Designing a minibinder against a DUF4252 protein

A phenylalanine on a β-strand, with methionines nearby, marked the site for this design: a largely hydrophobic surface formed by a sheet and its neighboring helices. The target was a DUF4252 domain-containing protein from Psychroflexus, and the binder had 64 residues in three helices. Every structure and every effect on binding here came from computation, not experiment.

The target sequence was: MKKYLTIIILALLVSCQNQQSVQEYLVEKQNDPAFKTMSLTPDILLASYDGLSEEQIKTVKKIKSVNFAYLSHDDQKFTSESETLENIIKLESYESLMRMNDGSQKMNLLYLGEPEDIDELLFYGKSENFGMILSRVNSKELEPNDMVKIVKILEKLELDQVGDFMESIISENKNGNQSKNVSI

The starting binder was: NEELEKMIKKVKDIIKDVLDDDDDDDDDDDALDILKKLFKRLFKLAPETNNPYAFLLVAVTFAI

Here is the predicted structure of the unmutated complex.
Amino acid sequence: MKKYLTIIILALLVSCQNQQSVQEYLVEKQNDPAFKTMSLTPDILLASYDGLSEEQIKTVKKIKSVNFAYLSHDDQKFTSESETLENIIKLESYESLMRMNDGSQKMNLLYLGEPEDIDELLFYGKSENFGMILSRVNSKELEPNDMVKIVKILEKLELDQVGDFMESIISENKNGNQSKNVSI
Amino acid sequence: NEELEKMIKKVKDIIKDVLDDDDDDDDDDDALDILKKLFKRLFKLAPETNNPYAFLLVAVTFAI
Repeated sequence: MKKYLTIIILALLVSCQNQQSVQEYLVEKQNDPAFKTMSLTPDILLASYDGLSEEQIKTVKKIKSVNFAYLSHDDQKFTSESETLENIIKLESYESLMRMNDGSQKMNLLYLGEPEDIDELLFYGKSENFGMILSRVNSKELEPNDMVKIVKILEKLELDQVGDFMESIISENKNGNQSKNVSI
Repeated sequence: NEELEKMIKKVKDIIKDVLDDDDDDDDDDDALDILKKLFKRLFKLAPETNNPYAFLLVAVTFAI
């Protein structure tokens, strides 16, 4: 009986390694120098708004973490990493809220949980001229109306960390793209 | 960064336009319809501005 329990436990561990989650992908890419990554905590988010009402604070508190990963289209791993991530998303239980694709770029906004109680919100964007971006929002009791409320207060947001993240991506691609721009 | 500030302003203007349209007796629109309209407008931002980094701003908008 003890031998069978040990074998079952080891098999479960191997199974976990064979199916990578989006969260595990993001954590792994934090250690990959090809990726630009950023993490936002609830405390940082709440401190970054000016003049929120108690109701607005309650809405923002539904966000438990935000994580970003970016890979440039110029990176040699771009195709393999985008295919890897797209397959991870496909194998997980994410449902699409909205999706757009025009052949050169795509965006997909997906969720885990219920439409009225979102546990995870993913944004996946891919562009042949820019690269790939993934954001993962971990949340509790989040629903589309909360997302509208958050969009309404975005103008009150002053978050230097997001600005620095975007500037680092823009600066890197500006220098590399000018010297390595695809002639096609 | 001047290009980033310009794109942020464009994103804020799009958000305002979408939300102002909803305030005009469009009580039939639910939150998901508002978000889909915003998503569609923002999806076109990079080709309209000839600036692929607008795509990055879309990710930020829907993550925060």

Each round mutated the best design so far, which we will call the template.

Round one tried T61W, in the binder's third helix, and was predicted to bind far more weakly. Like the threonine, the tryptophan lay against target Leu154, so its bulk brought no new partner, while binder Ile64 lost target Leu157. The large ring may have crowded the end of the helix.

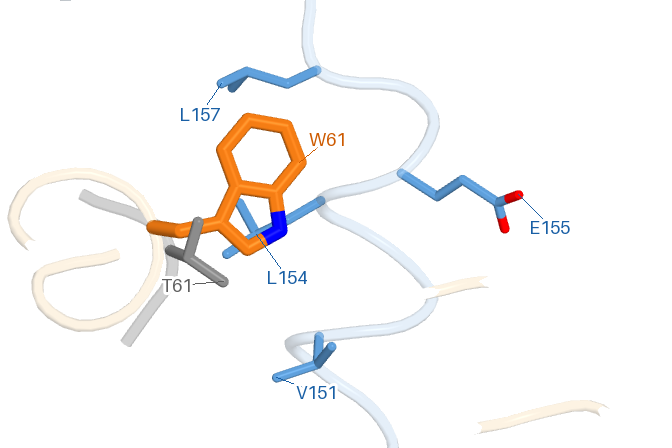
T61W near target Leu154 and Leu157, with the old side chain gray, the new one orange and target residues blue. Each close-up shows one of several predicted models, with close polar atoms joined by dashes; the description keeps to bonds found in a majority of the models.

Round two, L35M/K40W in the second helix, was computed to be strongly unfavorable. Methionine kept the leucine's contacts with target Met147 and Val148 but lost Pro144, and tryptophan simply replaced lysine against target Met100. Binder Phe39 also lost part of its hold on the sheet. The two mutations' effects could not be separated.

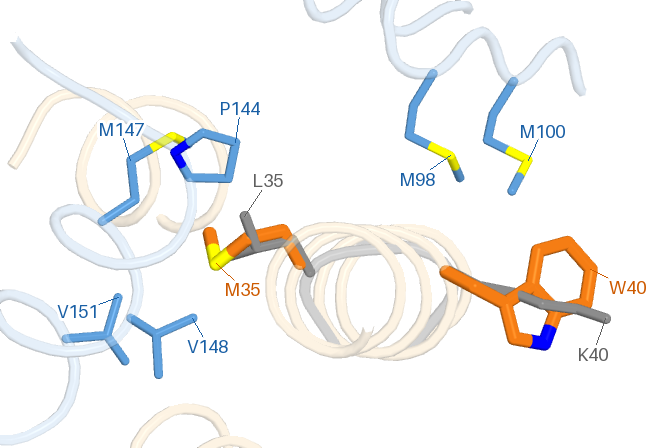
L35M/K40W with target Met100, Pro144, Met147 and Val148.

L35I, in round three, gave a poorer predicted binder. Again position 35 held target Met147 and Val148 but let go of Pro144. Isoleucine branches closer to the backbone than leucine, so shape probably mattered here as well as hydrophobicity.

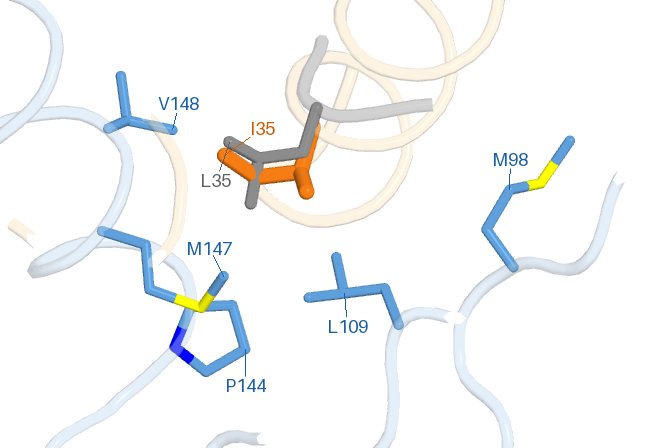
L35I beside target Pro144, Met147 and Val148.

Round four introduced D28N, which was expected to enhance affinity and entered the template. The aspartate, early in the second helix, had made no lasting contact with the target. Asparagine settled against target Glu143 and Pro144, hydrogen bonding to Glu143 and to the backbone of Asn145. An amide can donate hydrogen bonds where a carboxylate cannot, and removing the charge probably eased repulsion from the glutamate.

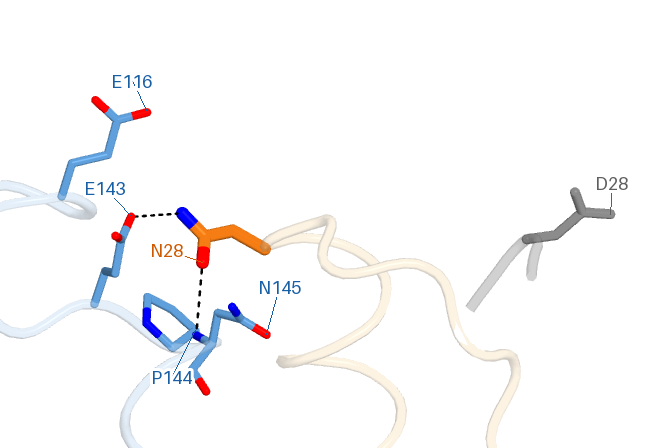
D28N near target Glu143, Pro144 and Asn145, with the old binder superimposed on the new pose.

In round five, K12Y in the first helix was computed to be unfavorable. Lysine had rested against target Glu155, and tyrosine reached Leu154 as well. However, contacts disappeared elsewhere, including that of binder Val60 with target Phe68. Giving up a positive charge beside a glutamate may also have cost something.

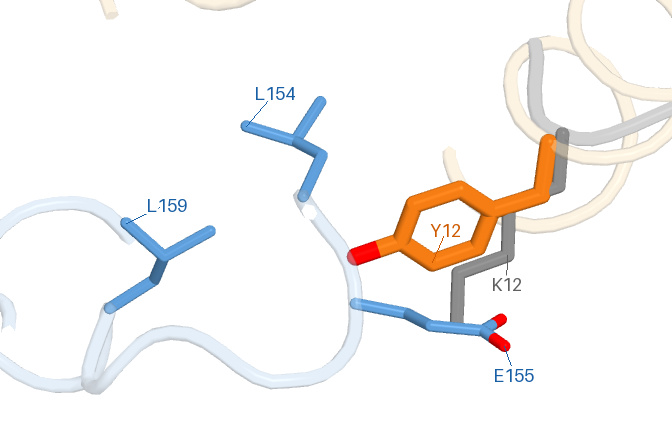
K12Y with target Leu154, Glu155 and Leu159.

Round six combined K12Y/P47V, and the result was predicted to bind more tightly. The tyrosine made the same contacts as before. At the end of the second helix, proline had touched only target Gln105, whereas valine also met Asp102. New hydrogen bonds joined the backbone of binder Ala46 to target Gln105, and binder Asn50 to target Asn129. Since K12Y alone had hurt, the comparison pointed to P47V, perhaps because removing proline let the backbone adjust. Both mutations were carried forward, though valine was never tested without the tyrosine.

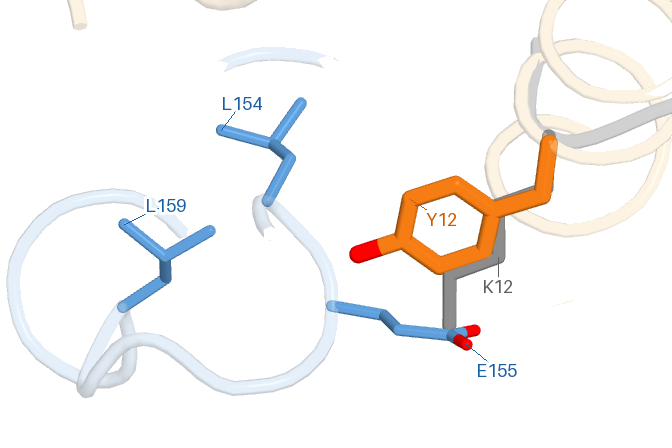
The K12Y mutation of this pair, beside target Leu154 and Glu155.

L38F/V47Y, both in the second helix, made round seven a much poorer predicted binder. Phenylalanine firmed up the leucine's glancing contact with target Val151. Tyrosine hydrogen bonded to target Asp102 and exchanged Gln105 for Met100. Meanwhile, binder Leu35 and Lys36 both lost target Met98, suggesting that one or both rings had shifted the helix.

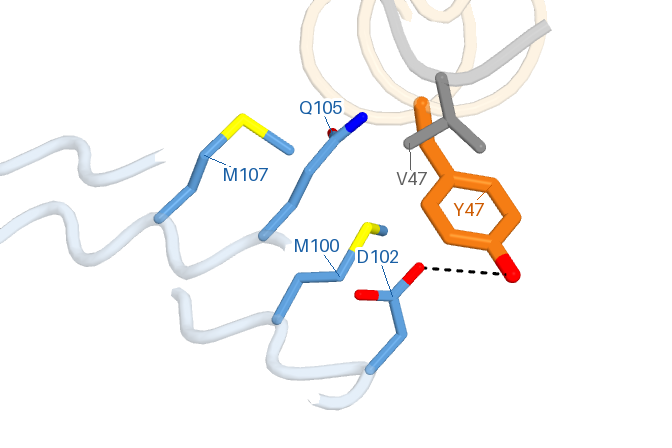
V47Y among target Met100, Asp102 and Gln105.

Round eight, N1S/D26E, left predicted affinity about the same, and the template stayed. At the binder's amino terminus, serine turned a simple contact with target Glu167 into a hydrogen bond. In the acidic loop, glutamate replaced the aspartate's hydrogen bond to target Asn145 with a backbone one, while binder Asp22 lost its salt bridge to target Lys152. These polar exchanges may have balanced out.

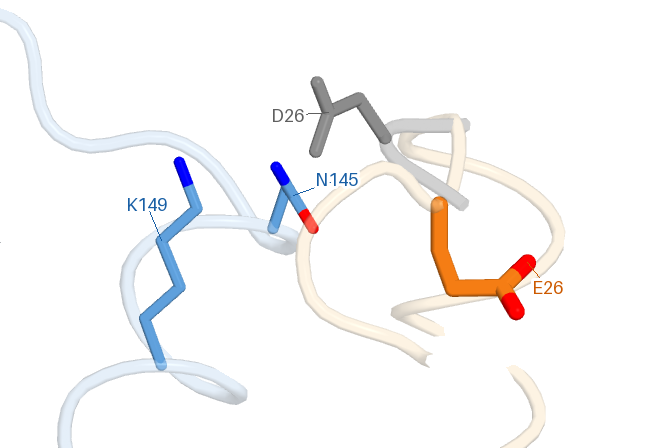
D26E near target Asn145 and Lys149.

Round nine tried L38Y/F43N, which was expected to reduce affinity sharply. The binder could not be placed reliably, so there were no new contacts to read. In the template, Leu38 had only grazed target Val151, while Phe43 had covered target Met100 through Asp102 and Gln105 through Met107. Replacing that ring with a small polar group was a plausible cause, but the tyrosine could also have contributed.

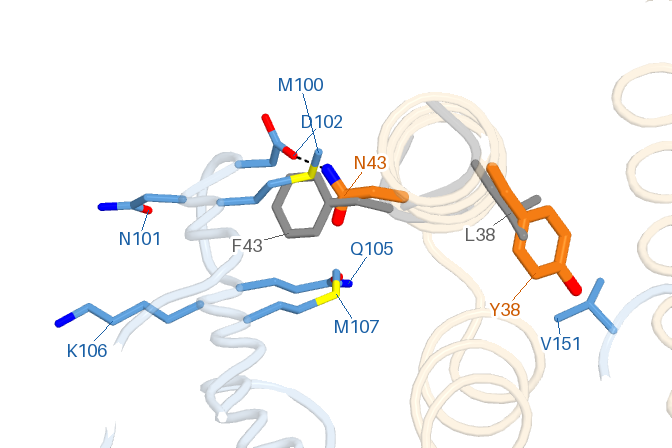
L38Y/F43N with target Met100, Gln105, Met107 and Val151.

Round ten shortened two side chains in the third helix with F55V/V60A, a change computed to be highly unfavorable. Binder Phe55 had nestled among target Met107, Gly125 through Ser127, Phe130, Gly131 and Ile133. Valine retained only Met107 and Phe130. Alanine at 60 scarcely reached target Val162, against which valine had sat. Glycines leave room for a ring to lie close to a sheet, and lost packing at either position probably explained the result.

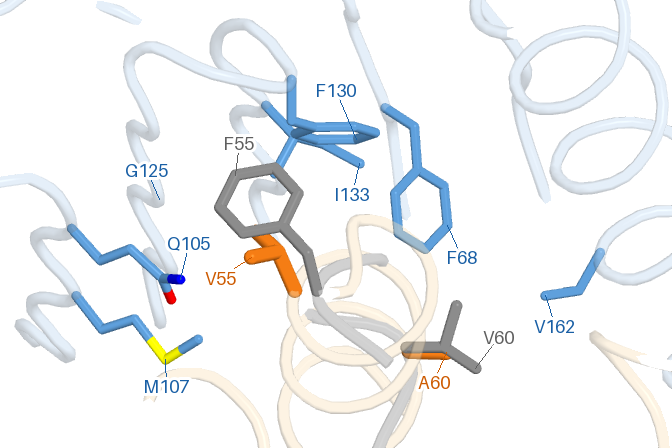
F55V/V60A with target Met107, Gly125, Phe130 and Val162.

With N1Y/A59Y, round eleven was predicted to bind much more weakly. The terminal tyrosine loosened the contact with target Glu167. In the third helix, Ala59 had fitted against target Phe123 and Ile133, and tyrosine added Met107, Gly125 and a hydrogen bond to the Lys126 backbone. Yet the binder's distant Asp22 and Asp26 lost their polar links to the target. Perhaps making room for the ring displaced the binder, although neither mutation was tested alone.

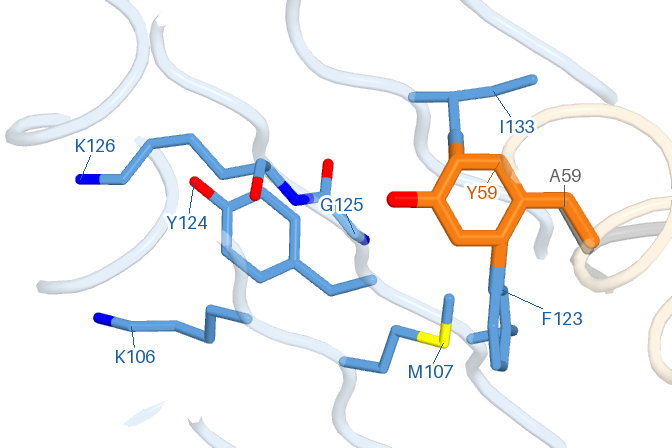
A59Y among target Met107, Phe123, Lys126 and Ile133.

A46S, in round twelve, was computed to be roughly neutral and was not kept. Late in the second helix, serine preserved the alanine's backbone hydrogen bond to target Gln105 and added another through its hydroxyl. Such a bond often just replaces one to water, which may explain the lack of gain.

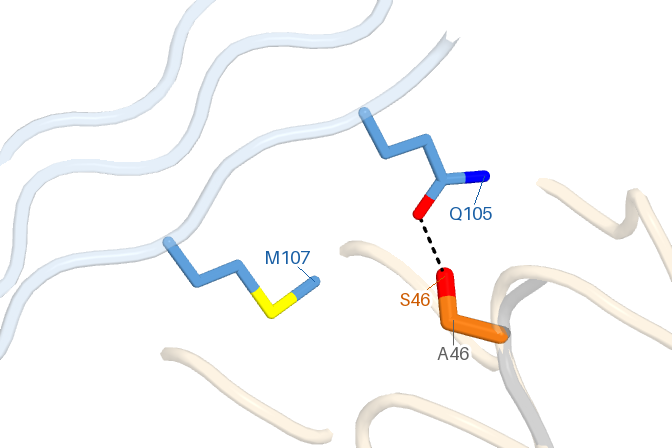
A46S beside target Gln105 and Met107.

Round thirteen, F39S, produced a far poorer predicted binder. From the middle of the second helix, phenylalanine had spanned target Met98, Arg99, Met100, Met107 and Phe123. Serine reached only Met98. As a single mutation, this was the clearest evidence that the methionine-rich patch favored a large hydrophobic partner.

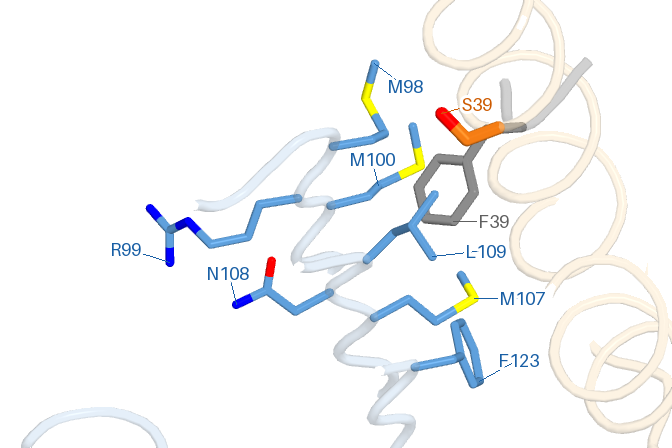
F39S facing target Met98, Met100, Met107 and Phe123.

Round fourteen reversed a loop charge with D23K, and predicted binding hardly moved, so the template remained. Neither side chain engaged the target consistently, which probably made the charge unimportant there.

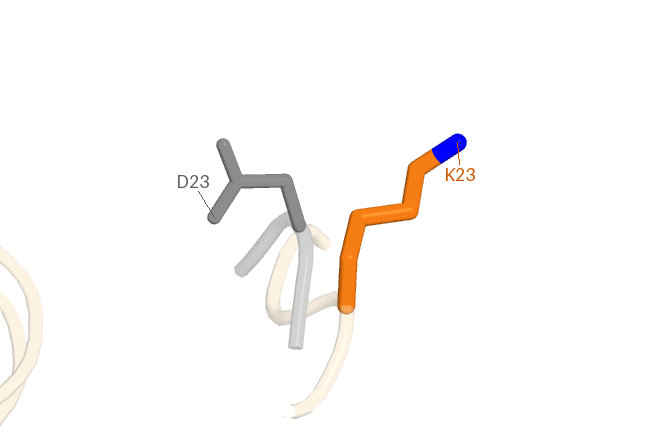
D23K, with no target residue near enough to draw.

In round fifteen, L4F/L32F was expected to reduce affinity. In the first helix, position 4 kept target Met166 but traded Glu167 for Gly163. In the second, position 32 kept target Pro144 and added Leu97 and Pro115. Nearby, binder Asn28 lost its packing against target Glu143 and binder Leu35 lost Met98, so added bulk may have disturbed an existing fit.

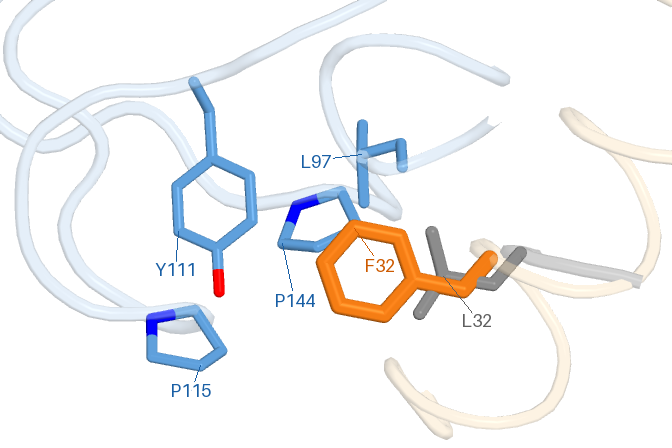
L32F near target Leu97, Pro115 and Pro144.

Round sixteen revisited L35I, which now left predicted affinity essentially unchanged and was not adopted. Isoleucine lost target Met98 but held Pro144, Met147 and Val148. Keeping Pro144 this time may explain why the same mutation was tolerated on a different template.

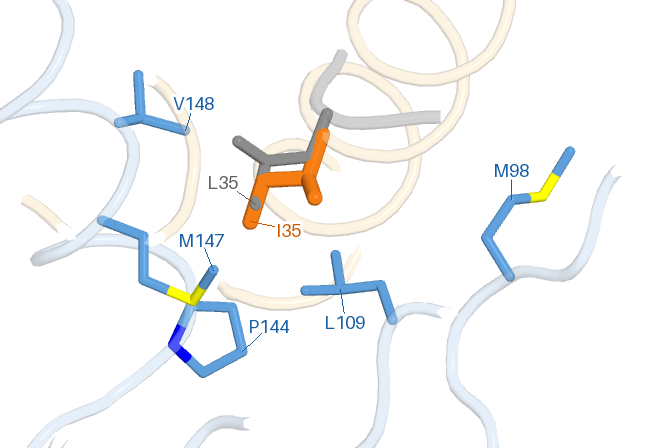
L35I with target Met98, Pro144, Met147 and Val148.

The best design overall was therefore D28N/K12Y/P47V, from round six. It was a far better predicted binder than the start, with a confidently modelled interface.

Its sequence was: NEELEKMIKKVYDIIKDVLDDDDDDDDNDDALDILKKLFKRLFKLAVETNNPYAFLLVAVTFAI

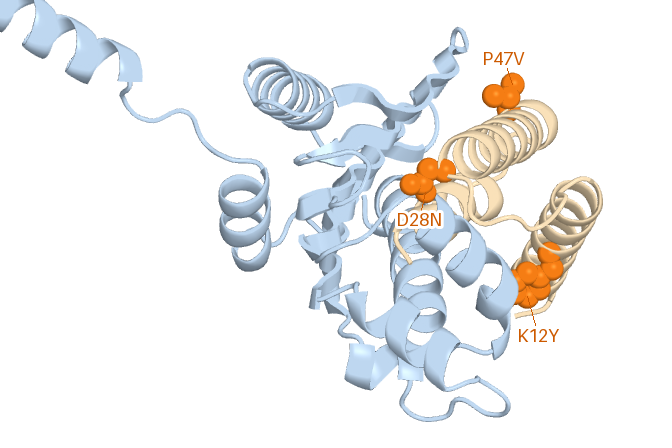
The whole final complex, with the target pale blue, the binder pale orange and the side chains of K12Y/D28N/P47V as orange spheres.

So what did this target want? The predictions favored a hydrophobic core, with binder Phe39, Phe43 and Phe55 spread over the sheet around target Met100, Met107, Phe123 and Phe130, though only Phe39 was tested alone. Leucine at binder position 35 suited the helix bearing target Pro144 and Val148. At the edges, they favored a neutral hydrogen-bond donor at 28, facing target Glu143, and valine over proline at 47, beside target Asp102 and Gln105.

The predictions argued against shrinking the core rings, and against tryptophan at binder position 61. Designs with new aromatics at 4, 32, 38, 40, 47 or 59 also fared worse, although each came in a pair of mutations. Small polar changes at 1, 23, 26 and 46 mattered little. An added contact was no guarantee of better predicted binding, and the favored design kept its core intact while refining both ends of the second helix.